The target is a DUF1359 domain-containing protein from Strongyloides stercoralis, or possibly one domain of it. Its site is a helical surface of hydrophobic side chains bordered by charged ones. All structures and binding outcomes here are computed predictions, not laboratory measurements.

Target sequence: MASSKVYKTSPDFVKKIKELILLEKERQTLINELDIYLIGLRDSMRHIVELEAEKMGVCWPSSLEERGYRDISITFVLSGLTKCEELINRIKKNYNMSKKLEELLKKC

Starting minibinder, 91 residues: MEKKPFSKEKAKELVRDLTKELVDDDLKALKKLGINIDEEVLREALYAHVGIFSRLFAERKLFNHELTEEEKKFIKEEAKKEVDEYLDKLK

Structure prediction before any mutation:
Amino acid sequence: MASSKVYKTSPDFVKKIKELILLEKERQTLINELDIYLIGLRDSMRHIVELEAEKMGVCWPSSLEERGYRDISITFVLSGLTKCEELINRIKKNYNMSKKLEELLKKC
Amino acid sequence: MEKKPFSKEKAKELVRDLTKELVDDDLKALKKLGINIDEEVLREALYAHVGIFSRLFAERKLFNHELTEEEKKFIKEEAKKEVDEYLDKLK
Repeated sequence: MASSKVYKTSPDFVKKIKELILLEKERQTLINELDIYLIGLRDSMRHIVELEAEKMGVCWPSSLEERGYRDISITFVLSGLTKCEELINRIKKNYNMSKKLEELLKKC
Repeated sequence: MEKKPFSKEKAKELVRDLTKELVDDDLKALKKLGINIDEEVLREALYAHVGIFSRLFAERKLFNHELTEEEKKFIKEEAKKEVDEYLDKLK
């Protein structure tokens, strides 16, 4: 009666399974961060616009200071959207790597 | 995600890390666009930007629960402190 232990648990196969698990955890983290950035940009822009509205509600025409709020709001949106694009690209790359690794495991 | 109790030490580290990242990105974008901003306006905008993101990352990534008003206030004040310190260091 031979041992009926697990067979063919090659180190390479186990390594690939661990890599798939890590890729999934990373992807979930990136999606969570993207969600935070989208909400944060919305709330930051709203807050900065509210600061501008508060200042303008007392004085007109606007000073350089008041115009600065509008310019910086646009700047923050542009930099924040660039970050979102980077996160989306990393998510796509992660997904493609996961699919390639899955295909390799099927050939084993 | 696992809920973790609020920690002032971890919140401070989060705010410091986010301040560096966000301020660097924002200043780079301002320079690229050739925009001059009054320093007081810049600081107020950065306080809001870093404070809001720090609260969101604290609630949704670091501790995984809604913060109390006192904890939110702690992060808001820490953001102002870290933004001022980082900007002063760049001068």

The binder's second helix lies across target I36, Y37, G40, H47, I72 and F76. Its first helix and the connecting loop reach target D71, T75, S79 and K83. Every replacement is made in the working design, the best binder so far.

## Mutant 1

Problem: Does F to W at position 53 make the binder stickier?

Solution: No, it is predicted to be far less sticky. Binder F53, on the second helix, rests against target Y37, G40 and L41. Tryptophan cannot be placed reliably, so its contacts are unknown, but its larger ring may not fit this space.

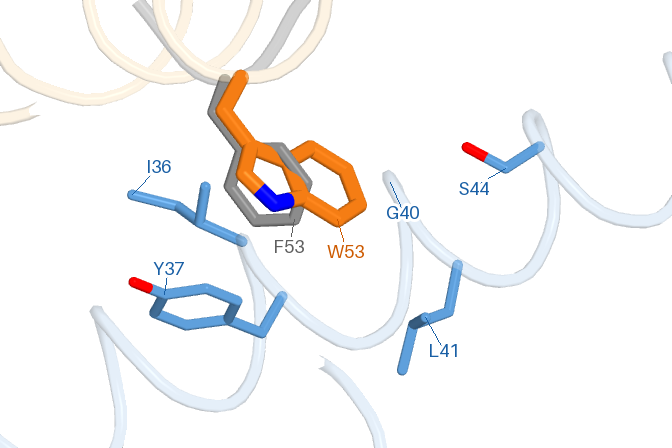
F to W at position 53, with the old side chain gray, the new one orange, and target residues including Y37, G40 and L41 blue. In every panel, a dashed line is a polar contact in that particular model; the text follows the consensus of the predictions, so the two can differ.

## Mutant 2

Problem: Imagine the working design with only A to Y at position 48. How does its affinity compare?

Solution: Predicted affinity is lower. Binder A48, on the second helix, sits against target H47. The tyrosine's placement is uncertain; a plausible reading is that the helices pass too close here for a ring.

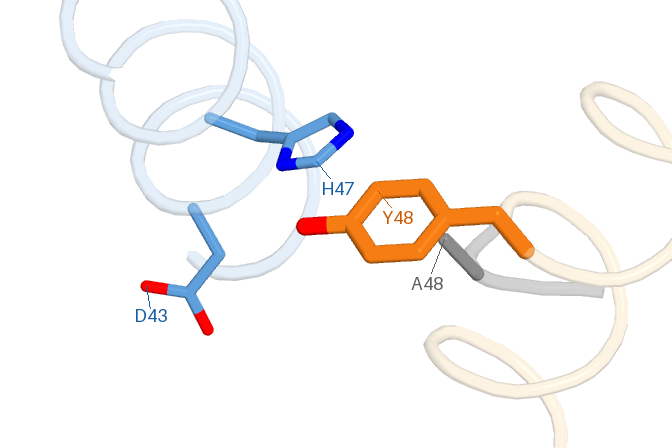
A to Y at position 48, with target D43 and H47.

## Mutant 3

Problem: Is A to G at position 48 harmful or helpful?

Solution: Very helpful, the prediction suggests, and this becomes the working design. Glycine only grazes target H47. Binder F53 gains contact with target I36, and binder R55 forms a salt bridge to target D43, while binder L33 and I52 lose target T75 and S44, respectively. Removing the methyl may let the helix settle differently, consistent with tyrosine's poor showing.

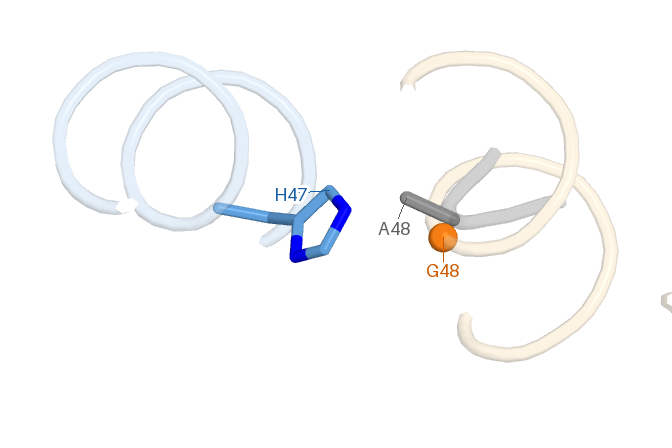
A to G at position 48, with target H47.

## Mutant 4

Problem: What is the binding consequence of I to V at position 35?

Solution: Predicted binding is essentially unaltered, so I35 stays. Either residue in this binder loop leans on target D71, suggesting that the extra carbon is dispensable. Binder L33 regains target T75, while binder V41 loses target G68.

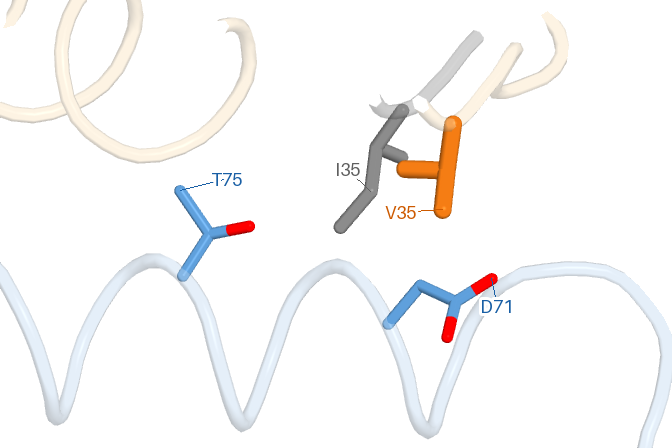
I to V at position 35, with target D71 and T75.

## Mutant 5

Problem: With K to Q at position 61, does binding go down?

Solution: No, it is predicted to hold steady, and K61 stays. This second-helix lysine forms a salt bridge with target E33, whereas glutamine merely brushes target T29, N32 and E33. A charge pair at the rim may contribute little because water competes for both partners.

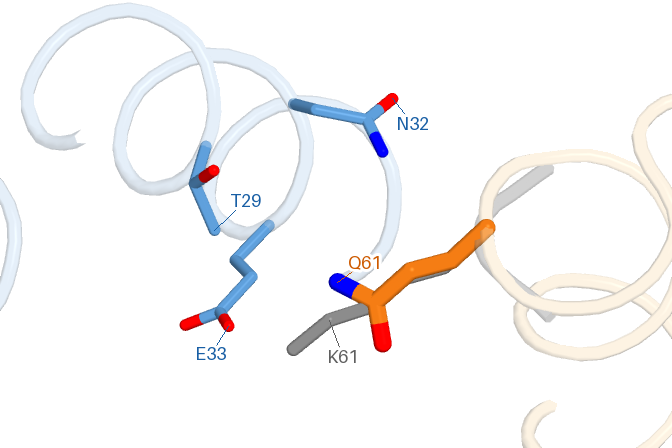
K to Q at position 61, with target T29, N32 and E33.

## Mutant 6

Problem: Does L to A at position 56 make the binder stickier?

Solution: No, it is modelled as far less sticky. Binder L56, on the second helix, covers target I36 and I39, which alanine scarcely reaches. Lost hydrophobic burial is the likely cost. Distant contacts also shift, including loss of the hydrogen bond from binder D26 to target S79.

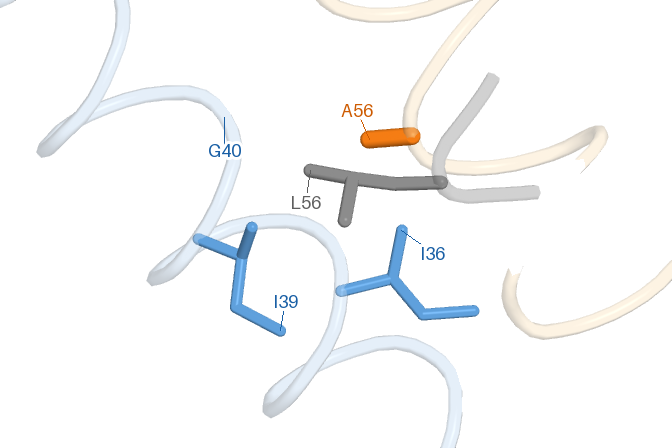
L to A at position 56, with target I36, I39 and G40.

## Mutant 7

Problem: Suppose the only change is L to H at position 46. How does affinity compare?

Solution: Computed affinity is lower than the working design's. Both side chains meet target F76 from the second helix, but polar histidine is probably a poorer partner for that hydrophobic ring. Binder R55 also loses its salt bridge to target D43.

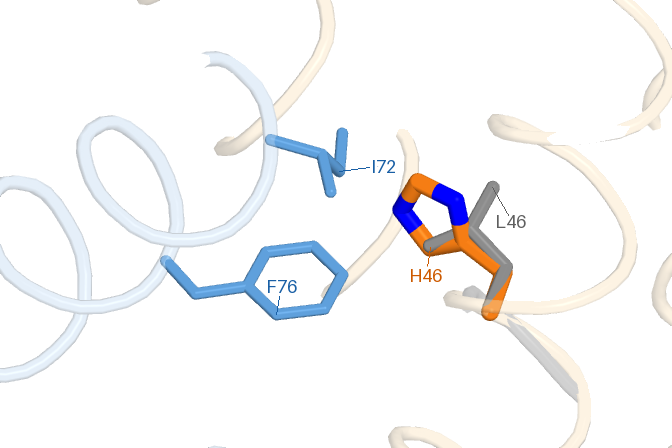
L to H at position 46, with target I72 and F76.

## Mutant 8

Problem: Is F to I at position 57 harmful or helpful?

Solution: Very harmful, by prediction. Binder F57, on the second helix, spans target I36 and Y37, while isoleucine keeps only I36. Binder R60 also loses its backbone hydrogen bond with target N32. The ring's reach and flat face seem to matter beyond hydrophobicity alone.

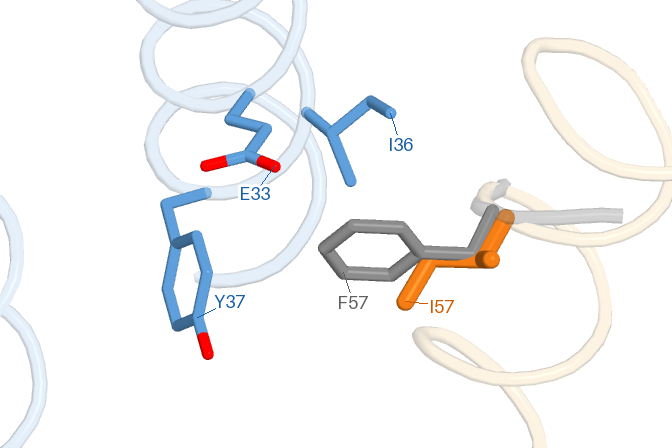
F to I at position 57, with target E33, I36 and Y37.

## Mutant 9

Problem: What does L to A at position 30 mean for binding?

Solution: Predicted binding is enhanced, and A30 joins G48 in the working design. Leucine on the first helix presses against target T75, which alanine hardly touches. Binder A29 gains contact with target S79, and binder I52 with target G40. Trimming the side chain may let both helices seat better.

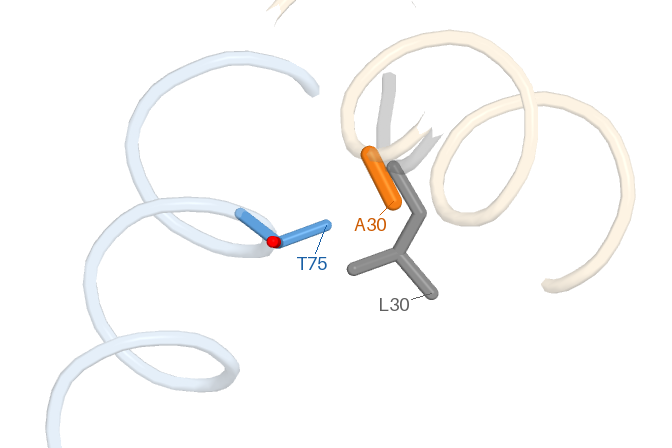
L to A at position 30, with target T75.

## Mutant 10

Problem: With H to G at position 65, does binding go down?

Solution: No, computed binding holds steady, and H65 stays. Neither residue in this binder loop makes lasting contact with the target. Binder H49 loses a hydrogen bond to target S44, and binder I52 loses target G40, without evident cost.

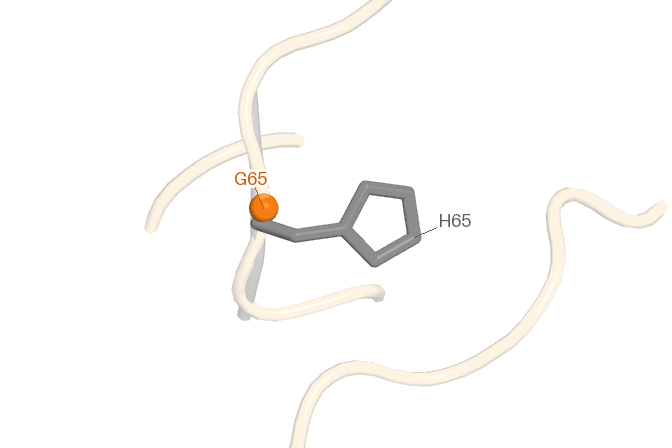
H to G at position 65, with no target residue near enough to draw.

## Mutant 11

Problem: Does L to K at position 42 make the binder stickier?

Solution: No, it is predicted to be about equally sticky, so L42 stays. This second-helix leucine only skims target I72, and lysine finds no steady partner. The position seems peripheral enough to tolerate a charge.

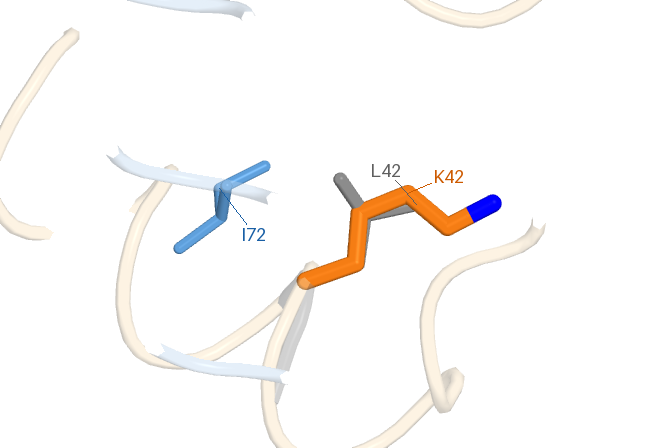
L to K at position 42, with target I72.

## Mutant 12

Problem: Imagine a version differing only by A to L at position 29. How does its affinity compare?

Solution: Expected affinity is lower. Binder A29, on the first helix, nestles against target L78 and S79. Leucine keeps both and adds target T75, but binder L33 loses target L78. The added bulk may displace a useful neighbour.

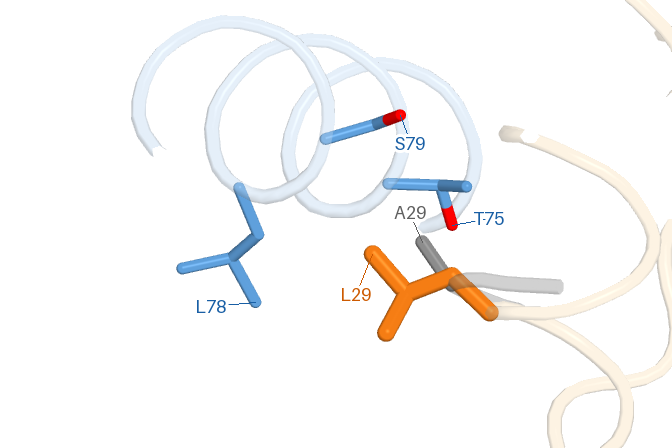
A to L at position 29, with target T75, L78 and S79.

## Mutant 13

Problem: Is A to K at position 45 harmful or helpful?

Solution: It is predicted to be very harmful. Binder A45, on the second helix, tucks against target I72 and F76. Lysine keeps these and adds contacts, including a salt bridge to target E52 and hydrogen bonds to target S73 and the Y69 backbone. However, binder A29 loses target L78 and S79, and binder I37 loses target D71. Accommodating a long, charged chain probably disturbs the wider fit.

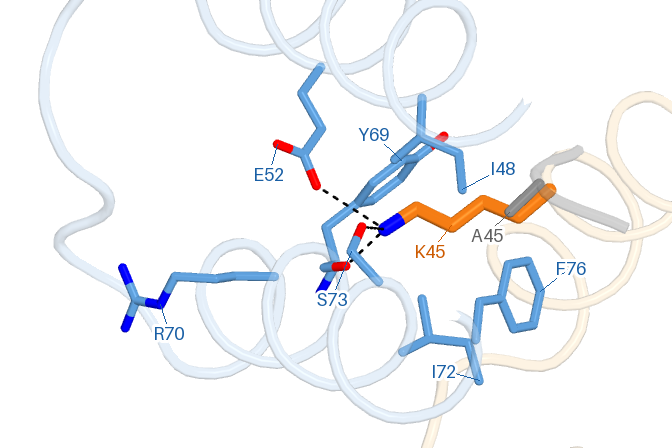
A to K at position 45, with target E52, Y69, I72, S73 and F76.

## Mutant 14

Problem: What is the binding consequence of R to Y at position 60?

Solution: Modelled binding is greatly reduced. Binder R60, on the second helix, makes a salt bridge with target D35 and a backbone hydrogen bond with target N32, while lying against target I36. Tyrosine retains only the last, suggesting that arginine's polar interactions matter.

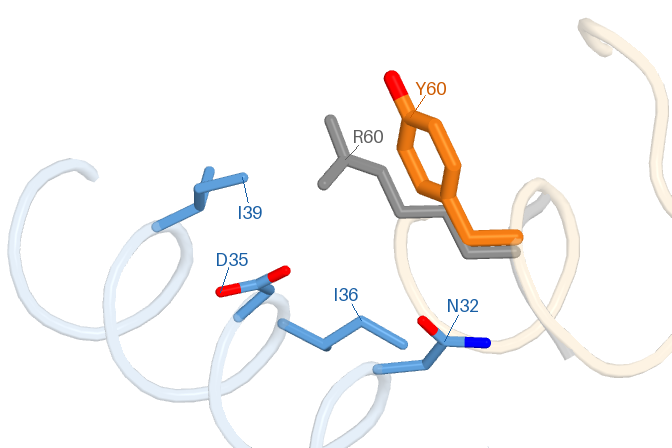
R to Y at position 60, with target N32, D35, I36 and I39.

## Mutant 15

Problem: With L to Y at position 56, does binding go down?

Solution: No, predicted binding holds steady, and L56 stays. Tyrosine gives up target I36 but lies against target I39, G40 and D43. It hydrogen-bonds to that aspartate, which loses its salt bridge with binder R55. Unlike alanine, tyrosine apparently covers enough surface to stand in for leucine.

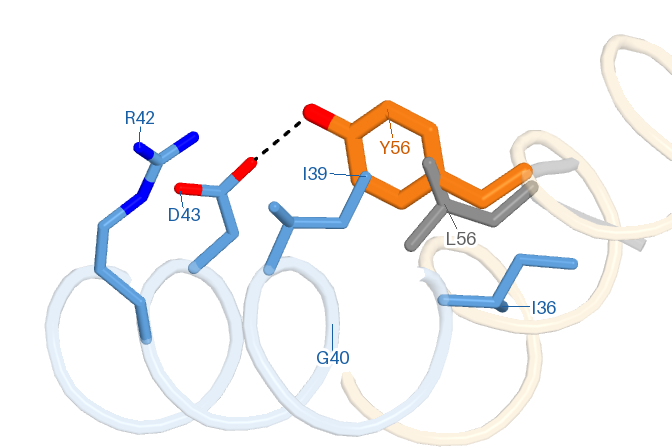
L to Y at position 56, with target I36, I39, G40 and D43.

## Mutant 16

Problem: Is A to R at position 45 harmful or helpful?

Solution: Very harmful, according to the prediction. Arginine keeps target F76 and forms a salt bridge with target E52, but loses target I72. Binder D26 loses its hydrogen bond to target S79, and binder E40 its salt bridge to target K55. As with lysine, the new charge pair seems unable to offset crowding.

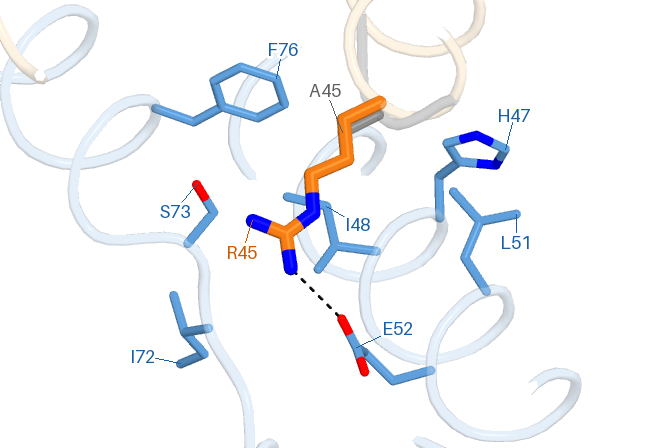
A to R at position 45, with target E52, I72 and F76.

## The resulting design

The best design carries A to G at position 48 and L to A at position 30. It is predicted to bind far better than the start, with a confidently modelled interface.

Final sequence: MEKKPFSKEKAKELVRDLTKELVDDDLKAAKKLGINIDEEVLREALYGHVGIFSRLFAERKLFNHELTEEEKKFIKEEAKKEVDEYLDKLK

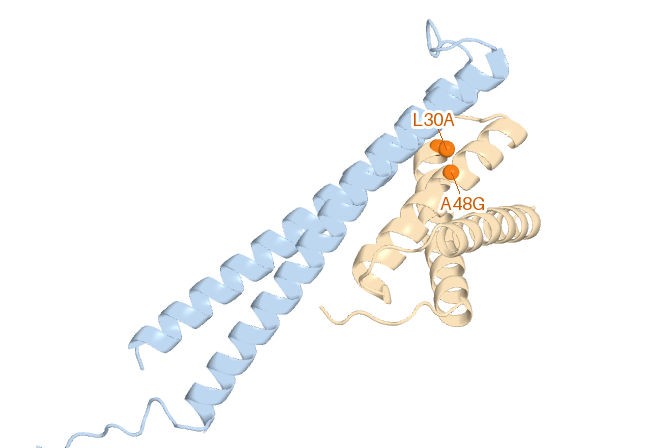
The final complex, with the target pale blue, the binder pale orange, and side chains that differ from the start as orange spheres.

## What this target wants

The predictions favor substantial hydrophobic side chains over the target surface from I36 to G40: phenylalanine at binder positions 53 and 57, and leucine or tyrosine at 56. They also favor binder R60 beside target N32 and D35, and binder L46 against target F76.

Elsewhere they favor small binder residues: G48 opposite target H47, A45 against target I72 and F76, and A29 and A30 facing the target helix around T75 to S79. Binder positions 35, 42, 61 and 65 each tolerate the one replacement tried.

In the binder, the predictions argue against bulk at 29, 30 and 48, long charged chains at 45, histidine at 46, tryptophan at 53, alanine at 56, isoleucine at 57 and tyrosine at 60. Extra contacts at one position appear to be worth less than a good fit across the whole site.